# Designing a minibinder for a Prymnesiophyceae polyketide cyclase/dehydrase

The target is a polyketide cyclase/dehydrase from Prymnesiophyceae.

Target sequence: MGVHVRTDDVRATPARIWSACFTDMKWETWDPDVVELANVQGGLVDGGSFDFIMKEGPVKRVPCKLSNVNEAESLTFSGRAMGGLLTFKGTVELKPKEGTSTTITYTFELGGCVGGLAGNSKAVVGGVEQGLANMKSLSEA

Starting binder sequence: FLDEVEVSDSFAREYAELFAAKSEELRRMIESGDYSEEELEKVRGEVEGGAIVLAVFAIALVRKERRRRQ

This is the structural model for those sequences.
Amino acid sequence: MGVHVRTDDVRATPARIWSACFTDMKWETWDPDVVELANVQGGLVDGGSFDFIMKEGPVKRVPCKLSNVNEAESLTFSGRAMGGLLTFKGTVELKPKEGTSTTITYTFELGGCVGGLAGNSKAVVGGVEQGLANMKSLSEA
Amino acid sequence: FLDEVEVSDSFAREYAELFAAKSEELRRMIESGDYSEEELEKVRGEVEGGAIVLAVFAIALVRKERRRRQ
């Protein structure tokens, strides 16, 4: 119900997408809800962590952990705030296509008590759609 | 965890509108009698969770105003 999945084809290889969007840990270049990452530990790896510094929302600084990080294939980011009243989980999956194209699938869910009412809001849906569009633009540039 | 909450008046207002709409949905579901116990309990949980979050937002806004005056 509150899980949002968006898929698009991108004219770039998985390696190009990975380096353009994720390797430098500059999440704000594509995620419209993020000002910057802080307290980055471990980098882009399983068990890596950081804090999202958010532009808006009920929590300015949200701790996040990376999992299922497979270079140029996938990553998962997730976390909790407000003592668990707010949770989130997102995934990016890169599937190569024929030629130099890639299918990106971007999945996101806002959960907990906050997500129970706000998880399907225009702000959440718009952020997912814009985030995917931005990943595509960065990668094709 | 209250120190991490930095909700704006506008976000809290929008959330309150979502809460009101979900509460009305639950009321209509109960009055209709057309829904299973599982369906009702899911929506009731969302209403109850929303109330908790609103209370947290209200407290956070009061605390924010007090900090600004100090």

None of these binders has been made or tested, so every structure and binding effect is a prediction.

## Helix 1 and the N-terminal loop

What happens when L18M puts methionine in the binder's first helix? Computed binding goes up, and the variant becomes the parent sequence. Met18 rests against the target's Leu117 and Ala118, just as leucine does. Its flexible, unbranched chain may fit this nonpolar surface better, but the contacts alone do not explain the gain.

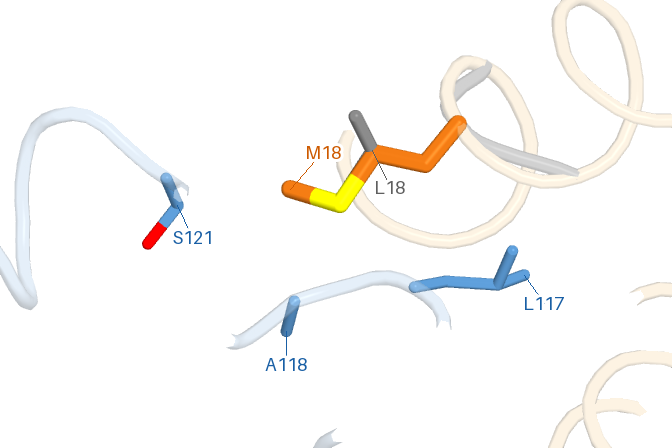
L18M, with the old side chain in gray, the new in orange, and target residues Leu117, Ala118 and Ser121 in blue. In every panel, a dashed line is a polar contact in that particular model; the text counts only contacts that most of the models share.

How does the neighboring mutation, F19V, fare? The modelled interface deteriorates, so Phe19 stays. Valine still meets target Leu117, but binder Glu46 loses touch with target Gly116. A short, branched side chain probably fills this space less well than an aromatic ring.

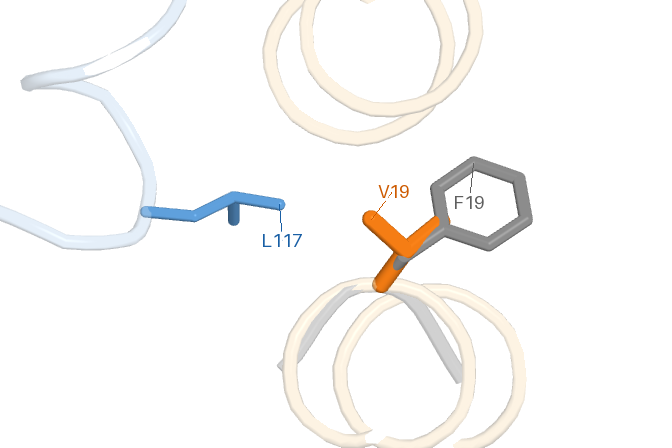
F19V beside target Leu117.

What about the opposite exchange, V5F, in the binder's N-terminal loop? It is predicted to weaken binding greatly and is dropped. Phe5 keeps valine's contact with target Met82 and also reaches Val59, while binder Phe1 comes away from target Leu85. The extra bulk may disturb how the loop sits.

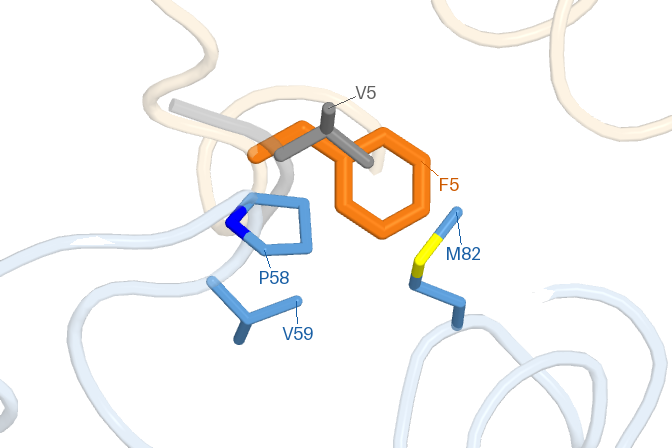
V5F with target Pro58, Val59 and Met82.

Back on helix 1, what does F11L do? The modelled interface improves, and Leu11 joins the parent sequence. Like phenylalanine, it lies against target Gly57 and Pro58. Elsewhere, binder Val7 leaves Pro58, binder Lys22 eases off target Leu117, and binder Tyr15 loses its hydrogen bond to the backbone of target Cys113. These losses hardly explain a gain, though leucine may simply fit this target loop more comfortably.

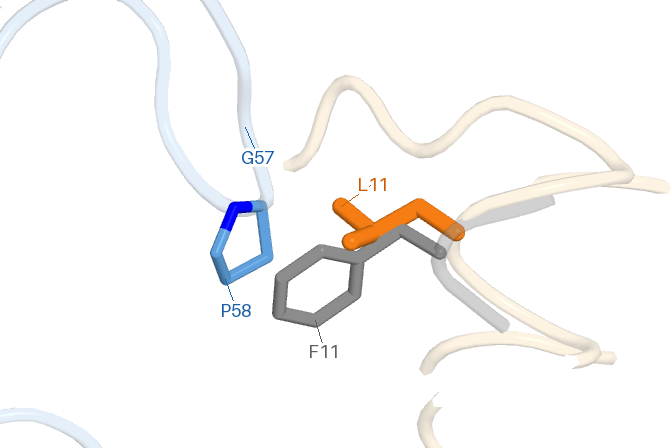
F11L next to target Gly57 and Pro58.

Which way does M18T move the prediction? Computed binding goes down, and methionine is retained. The short, polar threonine touches target Leu117 but no longer Ala118, which both methionine and leucine reach. Binder Lys22 also replaces Phe19 against Leu117. Position 18 seems to need a longer nonpolar side chain.

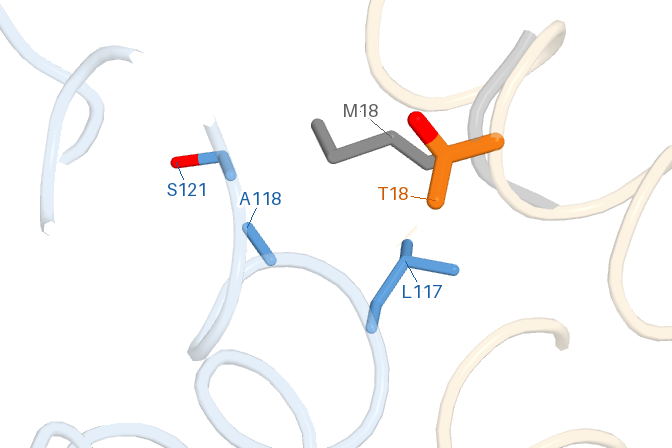
M18T with target Leu117, Ala118 and Ser121.

## Helix 2 and the loop

What follows when G49W places tryptophan in the binder's second helix? The modelled interface deteriorates sharply, so glycine remains. Gly49 only grazes target Cys113, whereas tryptophan presses against Cys113 and Gly116, and binder Phe19 loses target Leu117. The large ring may wedge the two surfaces apart.

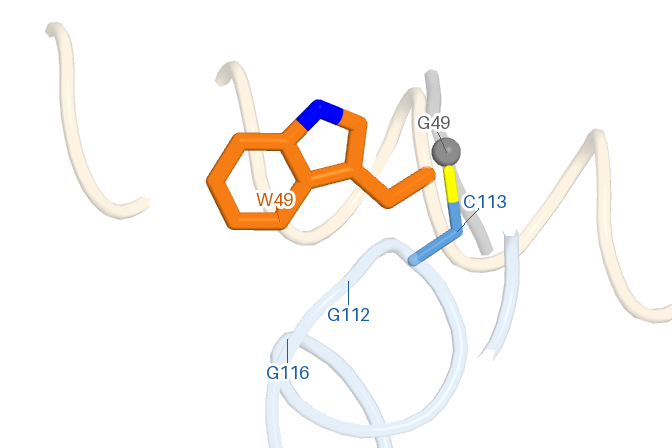
G49W with target Gly112, Cys113 and Gly116.

What comes of removing a charge from the loop with E4Q? Computed binding is about the same, and the parent sequence stands. Glutamine preserves glutamate's hydrogen bond to the backbone of target Met82, though it gives up the packing against Ala81 and Met82. The negative charge itself appears dispensable.

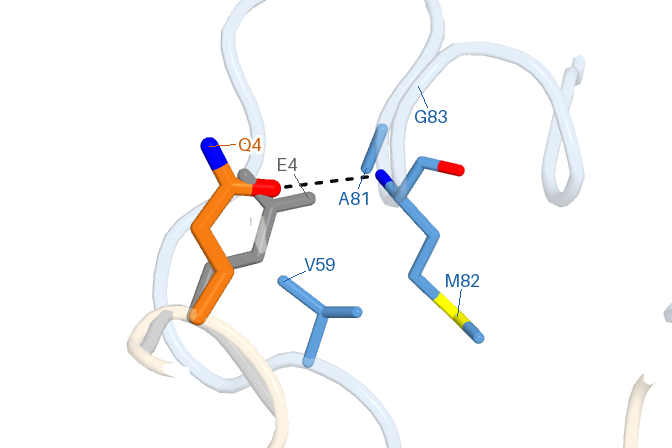
E4Q among target Val59, Ala81, Met82 and Gly83.

How does E6A/I52L, spanning the loop and helix 2, compare? The modelled interface holds level, and neither mutation is kept. Ala6 retains the contact with target Lys60 and the hydrogen bond with Pro58, which joins two backbones and so needs no glutamate side chain. Leu52 covers target Leu85 as isoleucine does. Binder Glu46 loses target Gly116, with no evident net cost.

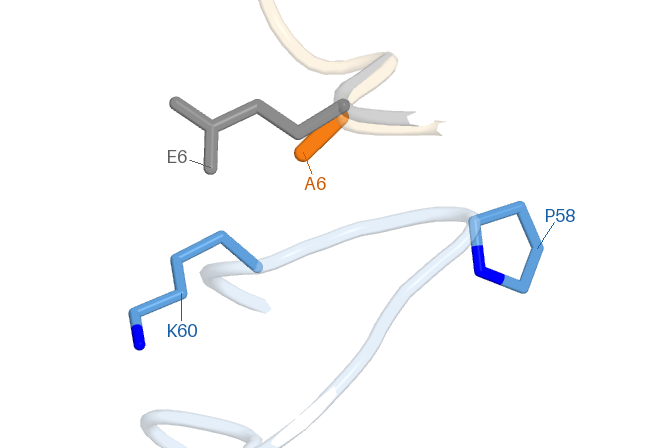
E6A beside target Pro58 and Lys60.

And F1Q/E46D, at the start of the loop and in helix 2? This pair is predicted to strengthen binding, and both mutations enter the parent sequence. Where Phe1 touches target Met82, Gly83 and Leu85, Gln1 touches only Gly83. Asp46 stays against target Gly116 but lacks glutamate's hydrogen bond to the backbone of target Met1, and binder Glu6 leaves target Lys60. The contacts offer no clear reason for the gain, and neither mutation can be credited alone.

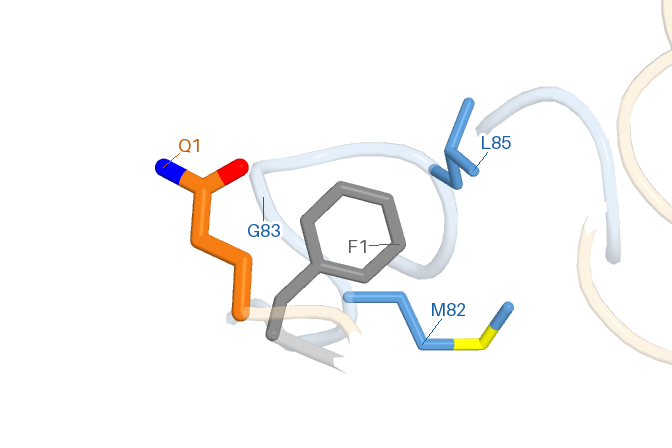
F1Q with target Met82, Gly83 and Leu85.

What if Q1I makes the first residue nonpolar again? Computed binding scarcely moves, so Gln1 stays. Isoleucine reaches target Met82 as well as Gly83, while binder Glu4 loses target Val59. Extra hydrophobic contact at this end of the chain apparently buys little.

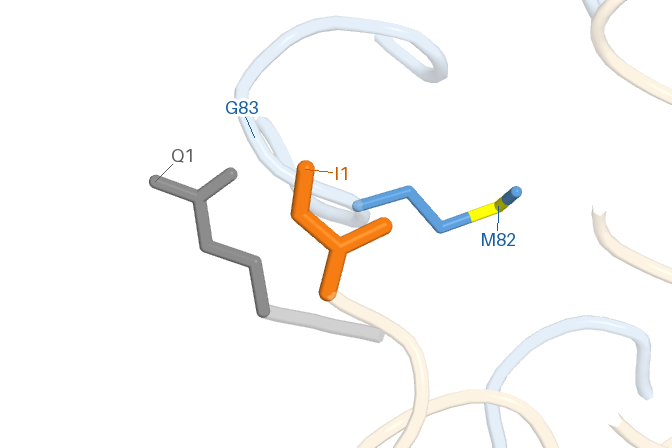
Q1I near target Met82 and Gly83.

How does helix 2 respond to G49D? Computed binding goes down steeply, and the mutation is discarded. Like tryptophan, aspartate meets target Cys113 and Gly116, where glycine only skims Cys113. Burying a charge may be costly, but the losses with two such different residues suggest a shared problem of space.

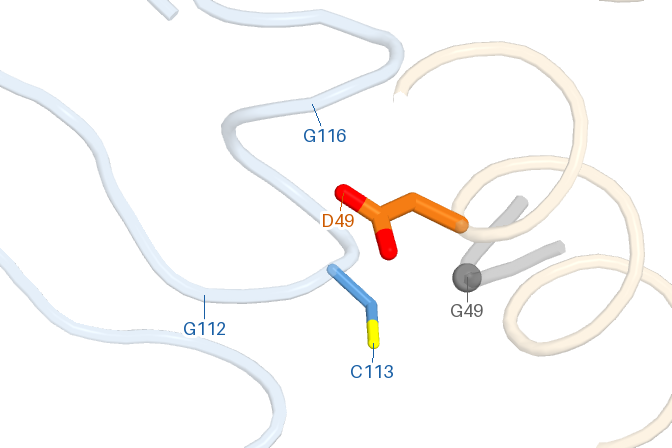
G49D with target Gly112, Cys113 and Gly116.

## Position 22 on helix 1

What is the effect of trimming lysine to alanine with K22A? It is predicted to weaken binding severely, and Lys22 is kept. In the parent sequence, lysine only brushes target Gly116 and Leu117, yet the variant cannot be placed reliably on the target. Such faint contacts do not account for so large an effect.

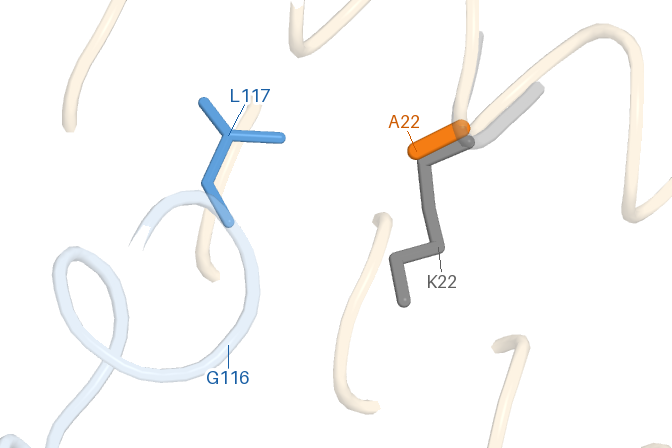
K22A, laid onto the parent's pose, with target Gly116 and Leu117.

And reversing the charge there with K22E? The modelled interface deteriorates, again leaving lysine in place. Glutamate touches target Gly116 and Leu117 just as lightly, but binder Tyr15 loses target Val114 and binder Phe19 loses Leu117. Since alanine fares worse still, both lysine's length and its charge may help position this helix.

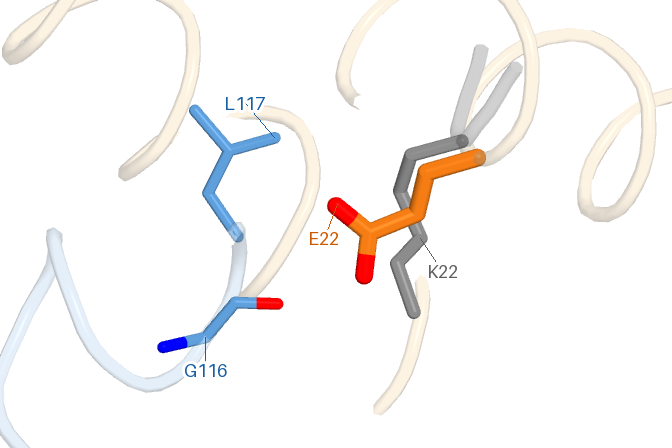
K22E beside target Gly116 and Leu117.

## Across the loop and both helices

What does E4K/V53A do in the loop and helix 2? Computed binding goes down a long way, and both mutations are set aside. Lys4 merely skirts target Pro58 and Val59, losing glutamate's packing against Val59 and Ala81 and its hydrogen bond to the Met82 backbone. Ala53 keeps target Cys113 but falls short of Val114. Binder Val56 and Phe57 now meet Met82 without making up the difference. Either mutation, or both, could be responsible.

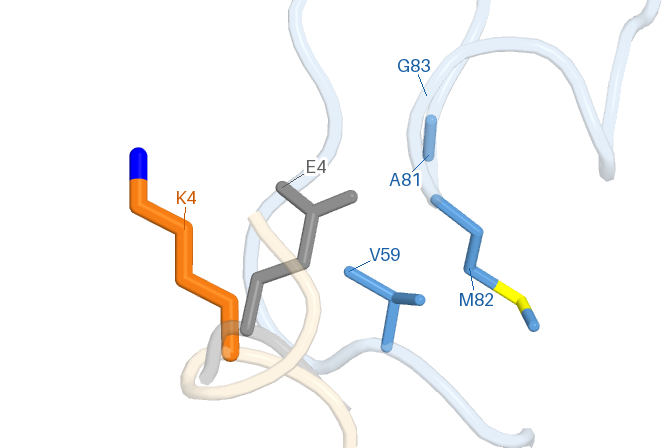
E4K among target Val59, Ala81, Met82 and Gly83.

Where does D9E/M18L, entirely within helix 1, leave the design? Predicted binding is essentially unchanged, and the parent sequence stays. Neither acid at position 9 makes lasting contact with the target, and Leu18 meets target Leu117 and Ala118 as methionine does. Methionine's advantage in the first round may depend on the surrounding sequence, or D9E may offset its loss.

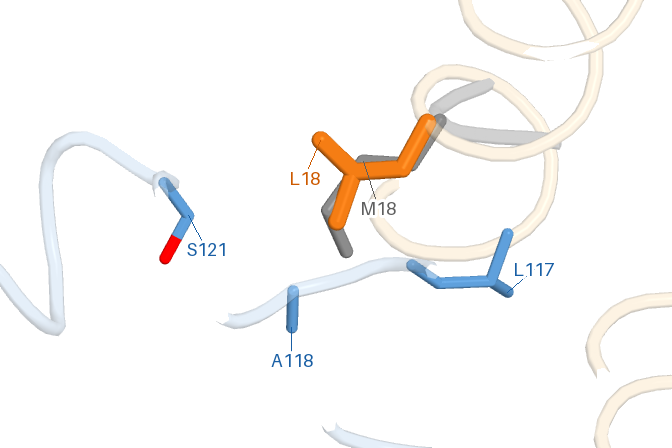
M18L with target Leu117, Ala118 and Ser121.

What happens with Y15E/F57Y, one mutation in each helix? The pair is predicted to weaken binding drastically and is not adopted. In the parent sequence, Tyr15 lies against target Val114 and Ala118, and Phe57 against target Pro58. The variant has no dependable bound arrangement to compare. A charge facing that nonpolar helix is a plausible cause, but the added hydroxyl at position 57 cannot be ruled out.

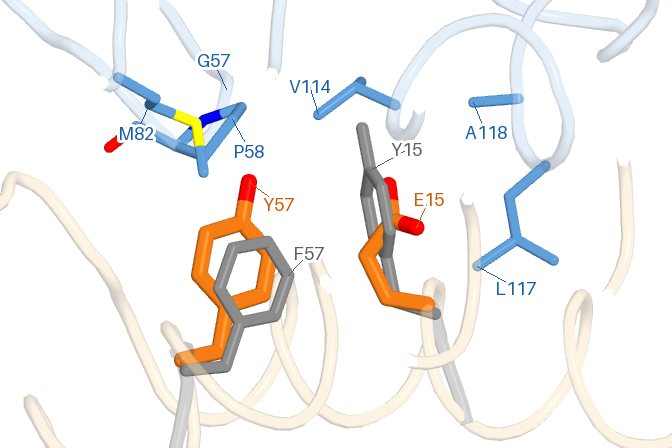
Y15E/F57Y, laid onto the parent's pose, with target Gly57, Pro58, Met82, Val114, Leu117 and Ala118.

## The interface as a whole

The best design carries F1Q/F11L/L18M/E46D. Its computed binding is far better than that of the starting binder, and its interface is modelled with confidence.

Final binder sequence: QLDEVEVSDSLAREYAEMFAAKSEELRRMIESGDYSEEELEKVRGDVEGGAIVLAVFAIALVRKERRRRQ

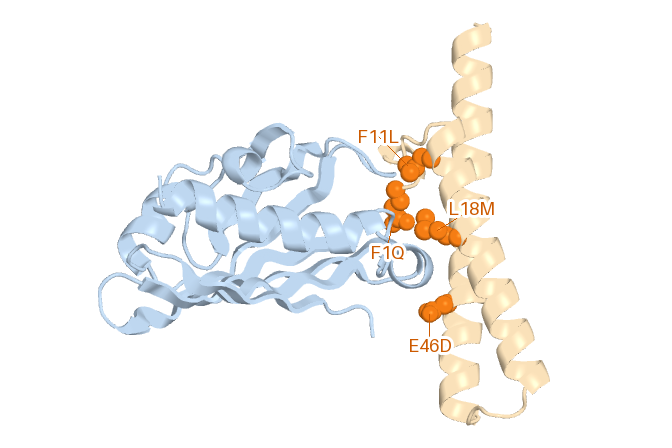
The final complex, with the target in pale blue, the binder in pale orange, and the side chains changed by F1Q/F11L/L18M/E46D as orange spheres.

What, then, does this target want? Along its helix from Cys113 to Ala118, the predictions favor a largely nonpolar binder face: aromatic Tyr15 and Phe19, methionine or leucine at 18, and Val53. Asp46 sits against target Gly116, while binder positions 49 and 22 do best as glycine and lysine.

At target Pro58, the favored design offers hydrophobic Leu11 and Phe57, plus a backbone hydrogen bond from residue 6. Binder Val5 and Ile52 cover target Met82 and Leu85, and either glutamate or glutamine at position 4 can bond to the Met82 backbone. Binder position 1 accepts glutamine or isoleucine.

The predictions argue against a bulky ring at 5, short side chains at 18 or 19, tryptophan or aspartate at 49, and alanine or glutamate at 22. They also disfavor E4K/V53A and Y15E/F57Y, judged only as pairs. On this surface, they appear to reward a comfortable fit more than added contact.